Client: My target is a biotin-lipoyl like family protein from Fructobacillus, possibly just one domain of it: MAKKSGRTLSKKQRIDKEIDQLEEKLALKKQEQQALNDQLIQETMAENDIKPEDLLAIIEEKAKERANGVD

The starting minibinder is: SLRALATFIRNLRADWRQNRQERRILQTLARRAERAAARGDAGGRRRVRRLTAEIASLTRNIRKMALIIDAFDVILDERRRRAA

Here is the predicted structure of the unmutated complex.
């Protein structure tokens, strides 16, 4: 009885640690993904002669429209 | 080229949709973790904290991507009109 429950508890503890490790790895991979997406956006703008100020002006206009409910 | 830009925007939109689906999954997991925390499970409380932080971060990224995609669409449409 006690040995069986002790083995089950040990297996659960190992799985809990594995879940924690996977969640940490996922968060790190998400950070990498976001950074690469930002870099890809910048490179695509440069390749297409899109100035950052032009993109930001459009973004600002769209953000104002959503905040004011105009659309 | 305009074709390459259009493909890039399509890929951004696919990534945006994927992030929204991932947020739905995290929200479901957070509801389950909240129920475990309500029963006094310390693991549930820790998980709620982690999931809530991840959902908030993903929500900010989803909103940013939507605005960027809309801005790229405006630029693509304008360039297509000039090329016609």
């Amino acid at each position: 009885m006690a040995k069986k429950s002790g083995r089950t508890l040990s297996k659960k503890q190992r799985i809990d640690k594995e879940i924690d490790q996977l969640e940490e790895k996922l968060a790190l991979k998400k950070q990498e993904q976001q950074a690469l997406n930002d870099q890809l956006i910048q490179e695509t703008m440069a390749e297409n002669d899109i100035k950052p100020e032009d993109l930001l002006a459009i973004i600002e206009e769209k953000a104002k429209e959503r905040a004011n409910g105009v659309d | 080229s305009l074709r390459a830009l259009a493909t890039f925007i399509r890929n951004l939109r696919a990534d945006w949709r994927q992030n929204r689906q991932e947020r739905r999954i995290l929200q479901t997991l957070a509801r389950r973790a909240e129920r475990a925390a309500a029963r006094g499970d310390a693991g549930g409380r820790r998980r709620v904290r982690r999931l809530t932080a991840e959902i908030a971060s993903l929500t900010r990224n989803i909103r940013k991507m939507a605005l960027i995609i809309d801005a790229f669409d405006v630029i693509l449409d304008e360039r297509r009109r000039r090329a016609a």

How does it sit?

Consultant: Every structure and binding outcome here is computed, with nothing measured. The binder lays two helices along a largely helical site. Its Leu5, Phe8, Leu67, Ile68, Ala71, Phe72, Val74 and Ile75 cover a hydrophobic patch around the target's Ile41, Ile50, Leu55 and Ile58. Further along, binder Glu22, Arg47, Arg50 and Lys64 form salt bridges with a charged stretch.

Client: What about Phe8Arg/Glu22Tyr/Ala66Tyr/Asp70Trp in the binder? Phe8 rests on target Leu40, Ile41 and Thr44, and Glu22 pairs with target Lys30. Ala66 grazes target Arg66, while Asp70 pairs with that arginine and leans on target Lys62.

Consultant: That mutant is a poorer predicted binder, so the start remains the working design. Arg8 pairs with target Glu43 and Glu47, and the new rings at 22 and 70 find packing partners. Losing the original salt bridges and Phe8's hydrophobic cover may outweigh those gains.

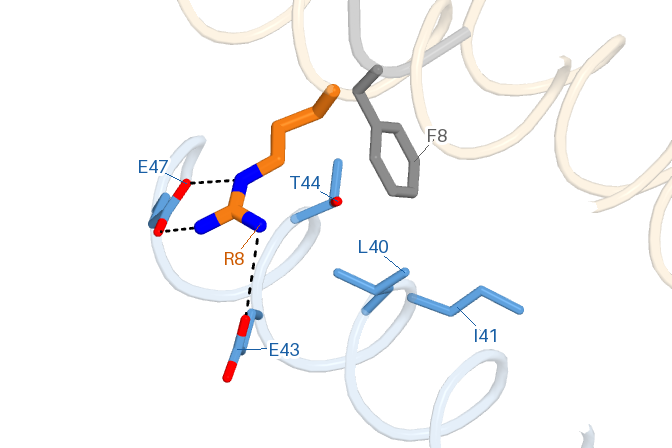
Phe8Arg, with the old side chain gray, the new one orange, and target Leu40, Ile41, Glu43, Thr44 and Glu47 blue. Throughout, dashed lines are the polar contacts of just the one model drawn; the description keeps to bonds found in a majority of the models.

Client: And Lys64Gln/Ala71Phe/Phe72Leu/Arg79Val? Lys64 pairs with target Asp38, Ala71 lies against target Leu55 and Ile58, Phe72 spans the hydrophobic patch, and Arg79 hydrogen-bonds to the target backbone at Asn48 and Asp49.

Consultant: It is a far poorer predicted binder, with no reliable placement on the target. Phenylalanine may not fit in alanine's space, though the other replacements could contribute.

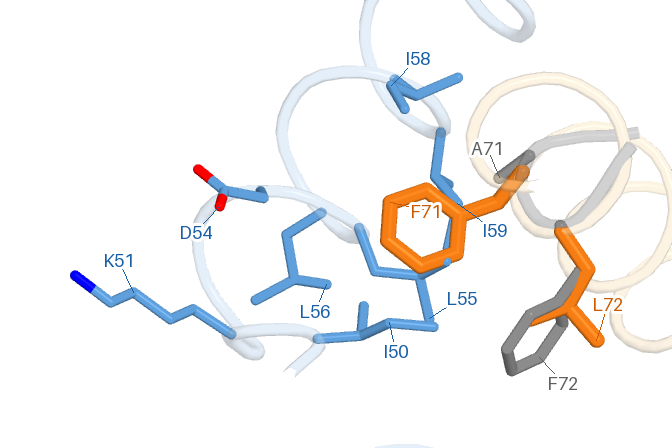
Ala71Phe/Phe72Leu overlaid on the earlier pose, near target Ile50, Leu55 and Ile58.

Client: What does Asn61Tyr do? The asparagine sits against target Gln34.

Consultant: It makes a better predicted binder, which becomes the working design. Tyr61 keeps that contact and hydrogen-bonds to target Asn37, while binder Leu12 and Met65 settle onto target Ile41. Tyrosine probably suits this spot because its ring can pack while its hydroxyl reaches a further polar partner.

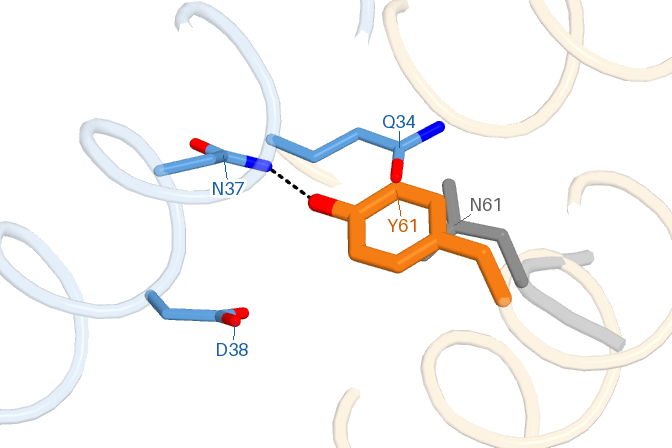
Asn61Tyr with target Gln34, Asn37 and Asp38.

Client: How about Ser57Arg, where the serine has no lasting contact?

Consultant: Predicted binding is about the same, so it is not kept. The arginine only brushes target Gln31, apparently too lightly to matter.

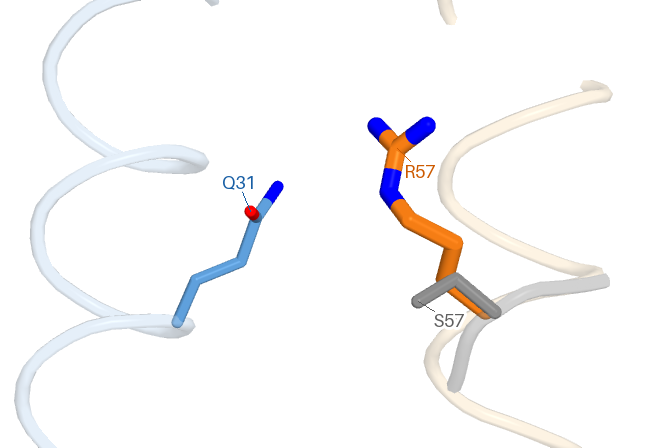
Ser57Arg beside target Gln31.

Client: And Leu29Asn/Ser57Arg/Leu67Gln/Asp70Glu? Leu29 and Ser57 are off the interface, Leu67 touches target Ile59, Lys62, Ala63 and Arg66, and Asp70 meets that same lysine and arginine.

Consultant: This is a better predicted binder, and all four replacements enter the working design. Gln67 retains only target Ile59, Glu70 preserves aspartate's packing and salt bridge, and binder Ile68 gains target Leu55. Asn29 and Arg57 just skim the target. Longer or more polar side chains may suit the patch's charged rim, but no single replacement can be credited, and Ser57Arg alone makes little difference.

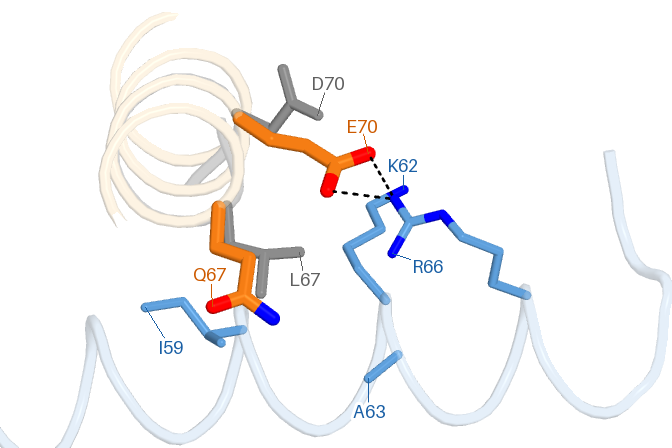
Leu67Gln/Asp70Glu with target Ile59, Lys62, Ala63 and Arg66.

Client: Binder Asp15 grazes target Asn37. What happens with Asp15Glu?

Consultant: The prediction hardly moves, and Asp15 stays. Glutamate does hydrogen-bond to that asparagine, but such a bond may gain little over bonding with water.

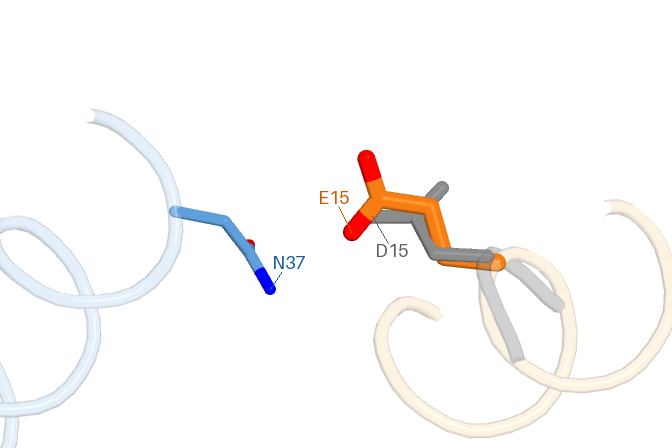
Asp15Glu beside target Asn37.

Client: What of Ala4Gly/Thr28Ser/Met65Asp/Phe72Leu? The first two have no regular partner, Met65 touches target Ile41, and Phe72 covers target Ile41, Met45, Ile50 and Leu55.

Consultant: It is a comparable predicted binder and is not adopted. Leu72 holds only target Leu55, and Asp65 sits near the like charge of target Asp38. Both look unfavorable, so the contacts do not explain the result.

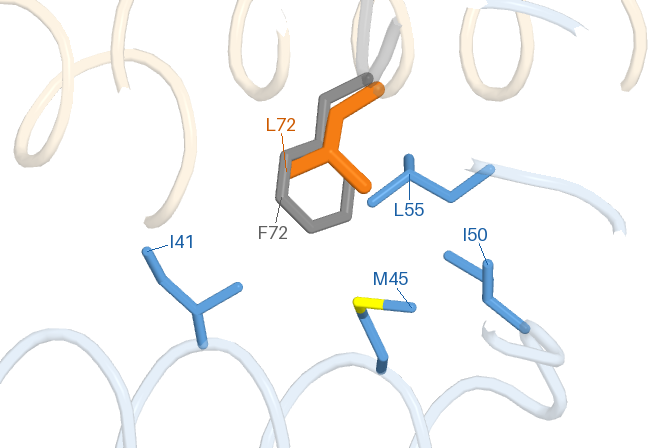
Phe72Leu with target Ile41, Met45, Ile50 and Leu55.

Client: And Gln21Glu/Arg45Ala/Val48Ala/Phe72Leu? Of these, only Phe72 engages the target, on that same patch.

Consultant: Neither a better nor a poorer predicted binder results, so the working design stands. Leu72 again keeps only target Leu55, suggesting that a smaller hydrophobic residue can suffice here.

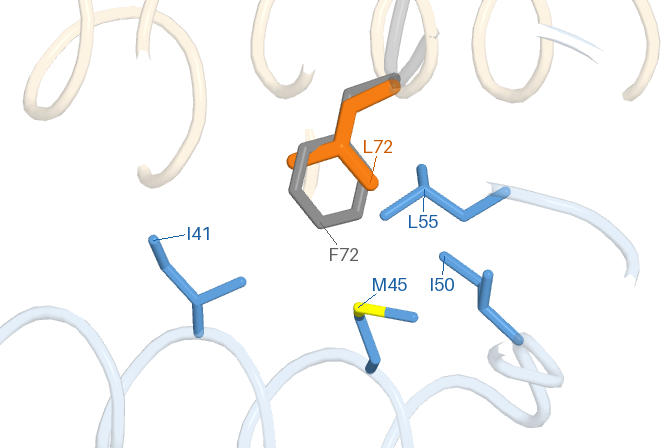
Phe72Leu among target Ile41, Met45, Ile50 and Leu55.

Client: How does Leu5Met/Leu12Ile/Leu58Lys/Ala71Arg fare? Leu5 touches target Ile50, Leu12 meets target Ile41, Leu58 grazes target Gln34, and Ala71 faces target Leu55 and Ile58.

Consultant: The mutant is a much poorer predicted binder, and its pose is too uncertain to assign contacts. One plausible cause is the long, charged arginine facing closely packed hydrophobic side chains.

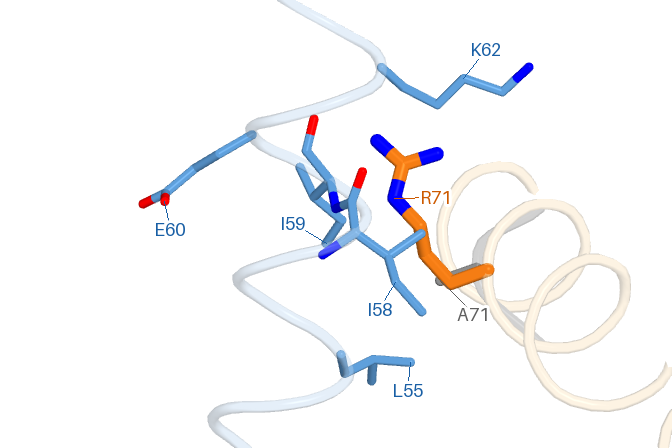
Ala71Arg near target Leu55, Ile58 and Ile59.

Client: What about Asp15Asn/Arg57Tyr/Met65Phe/Ala71Lys? Asp15 and Arg57 skim target Asn37 and Gln31 respectively, while Met65 and Ala71 rest on the hydrophobic patch.

Consultant: Here too the result is a far poorer predicted binder, lacking a dependable pose. Burying lysine at 71 would be costly in both space and charge, although its effect is not isolated.

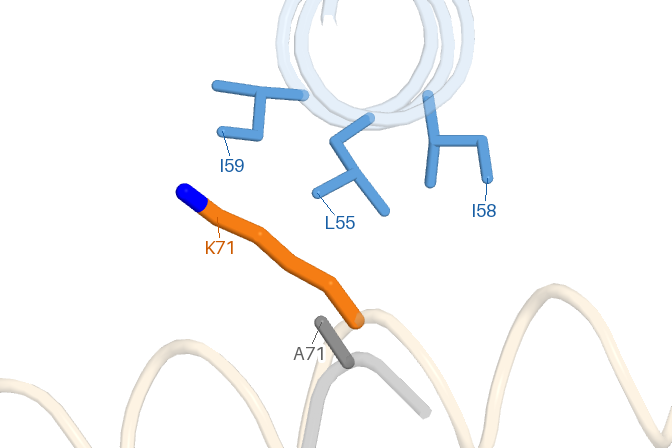
Ala71Lys near target Leu55, Ile58 and Ile59.

Client: And Ala71Gly alone, removing the methyl that meets target Leu55 and Ile58?

Consultant: Predicted binding holds level, and alanine stays. Glycine hardly reaches those residues, and target Leu55 trades contact with binder Ile68 for binder Ile75. The methyl seems dispensable, so smallness may be what counts.

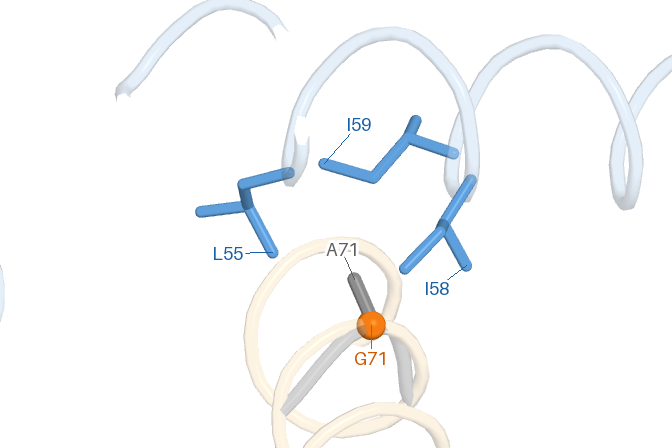
Ala71Gly with target Leu55, Ile58 and Ile59.

Client: Binder Ile68 lies on target Ile41 and Leu55. What does Ile68Val do?

Consultant: It gives a similar predicted binder and is not carried forward. Valine keeps only target Ile41, but neighboring binder residues probably cover the leucine well enough.

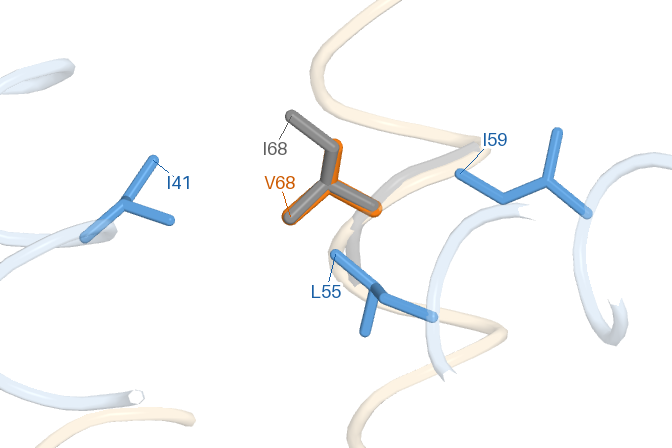
Ile68Val with target Ile41, Leu55 and Ile59.

Client: And Ala36Lys, at a position with no stable target contact?

Consultant: Expected binding is essentially unchanged, as is the working design. The lysine finds no partner either.

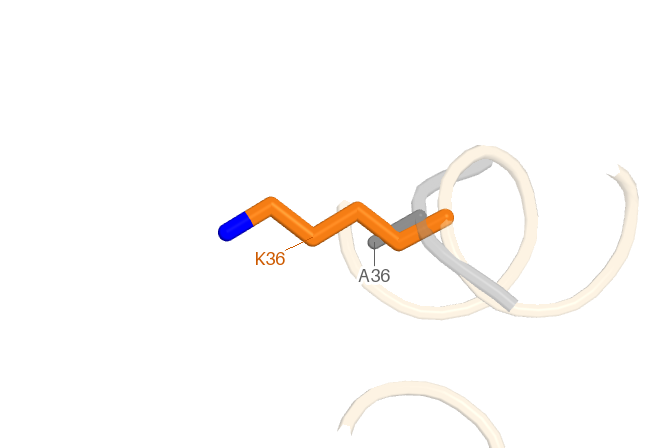
Ala36Lys, with no target residue close enough to draw.

Client: What about Ala4Gly/Thr28Ser/Gly43Ala/Thr59Ser? None of the originals consistently touches the target.

Consultant: As a predicted binder it roughly matches the working design, which stays. Ala43, in the binder's loop, meets target Asp16, and binder Arg47 and Arg50 add packing against target Glu23 and Asp20. These peripheral contacts seem to add little.

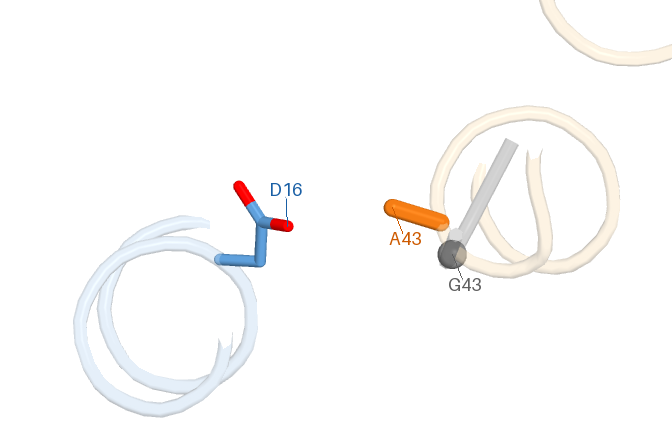
Gly43Ala beside target Asp16, with the old binder overlaid on the new pose.

Client: And Asn19Gln/Leu58Arg/Glu70Phe/Ala71Pro? Asn19 has no target partner, Leu58 grazes target Gln34, Glu70 meets target Lys62 and Arg66, and Ala71 sits on the patch.

Consultant: That is a far poorer predicted binder, for which no convincing arrangement emerges. Proline may distort the binder's helix, and phenylalanine cannot form Glu70's salt bridge, but their effects cannot be separated.

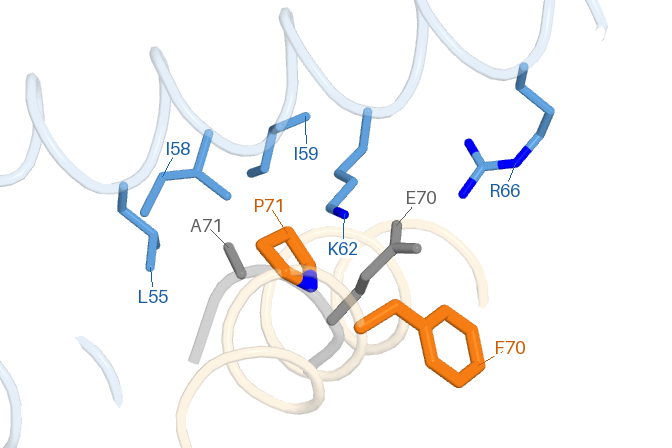
Glu70Phe/Ala71Pro overlaid on the earlier pose, near target Leu55, Ile58, Lys62 and Arg66.

Client: How about Arg50Lys/Leu58Phe/Tyr61Glu/Lys64Ala? Arg50 pairs with target Asp20 and Glu23, Leu58 skims target Gln34, Tyr61 meets target Gln34 and Asn37, and Lys64 pairs with target Asp38.

Consultant: It is a poorer predicted binder. Lys50 scarcely reaches the acids, Phe58 and Ala64 make no lasting contact, and Glu61 loses the hydrogen bond while bringing negative charge near target Asp38. Together they probably match this acidic surface less well.

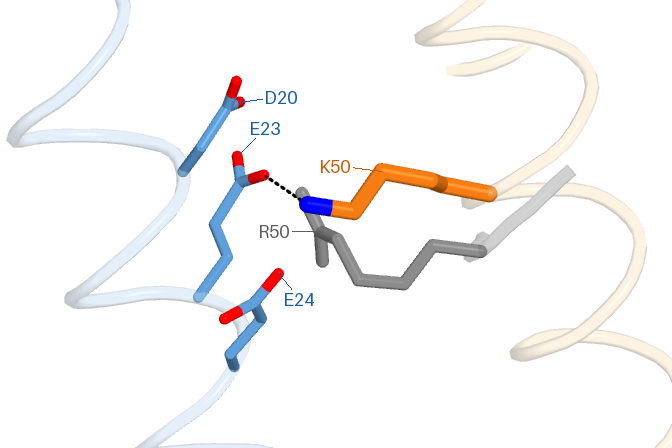
Arg50Lys with target Asp20, Glu23 and Glu24.

Client: Binder Glu22 pairs with target Lys30. What of Glu22Asp?

Consultant: The two are about equal as predicted binders, and Glu22 stays. Aspartate keeps the salt bridge, so either length appears to serve.

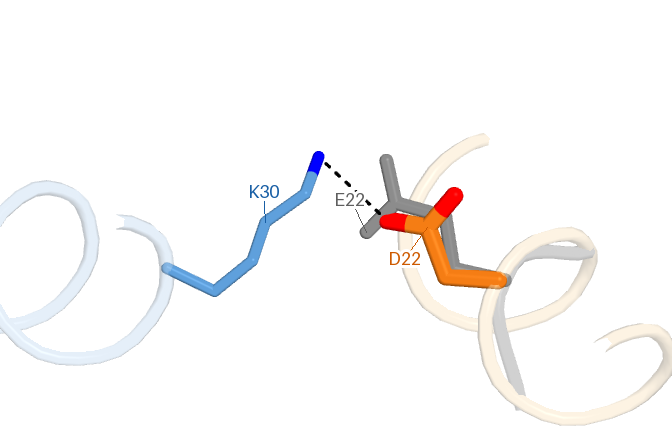
Glu22Asp beside target Lys30.

Client: And Arg32Gly, where the arginine has no regular target partner?

Consultant: There is no appreciable change in predicted binding, so it is not kept. Glycine likewise stays clear of the target.

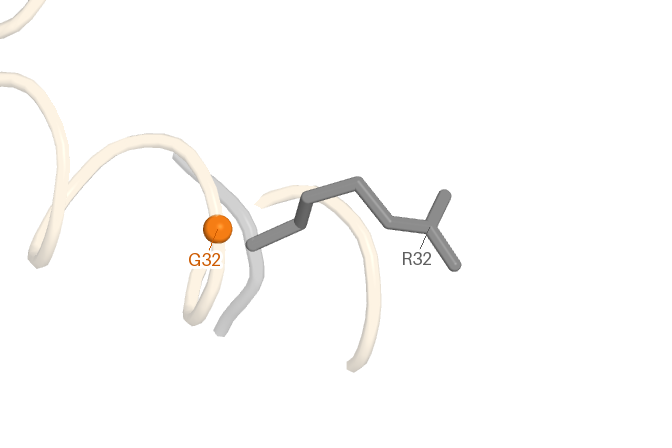
Arg32Gly, with no target residue near enough to show.

Client: Which design comes out best overall?

Consultant: The one carrying Leu29Asn/Ser57Arg/Asn61Tyr/Leu67Gln/Asp70Glu, a better predicted binder than the start, with a confidently modelled interface: SLRALATFIRNLRADWRQNRQERRILQTNARRAERAAARGDAGGRRRVRRLTAEIARLTRYIRKMAQIIEAFDVILDERRRRAA

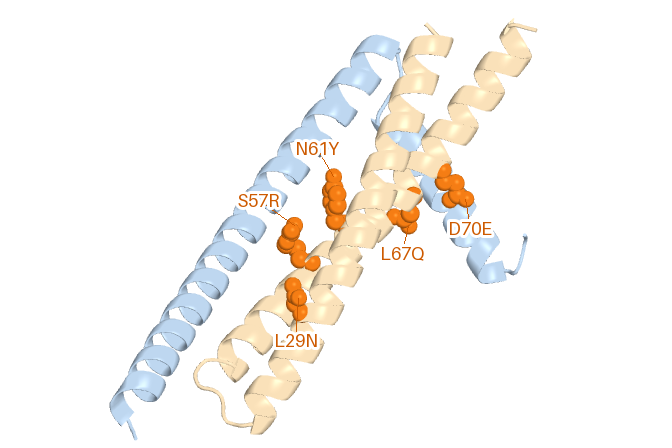
The final complex, with the target pale blue, the binder pale orange and side chains that differ from the start as orange spheres.

Client: So what does this target want from a binder?

Consultant: The predictions favor hydrophobic cover around target Ile41, Ile50, Leu55 and Ile58, supplied by binder positions 5, 8, 12, 65, 68, 71, 72, 74 and 75. Some trimming is tolerated, such as valine at 68 or leucine at 72. Position 71 appears to need a small residue, alanine or glycine. Every mutant with something bulky, charged or helix-breaking there is a far poorer predicted binder, though each carries other replacements too.

Beside that patch, tyrosine at 61 is the only individually demonstrated gain in predicted binding, while Gln67 and Glu70 are favored as part of a group. The predictions also favor complementary charges: acids at binder 22 and 70 facing target Lys30 and Arg66, and bases at binder 47, 50 and 64 facing target Asp20, Glu23 and Asp38. They argue against removing several of those pairs at once or crowding position 71, and they show little reward for changes away from the interface.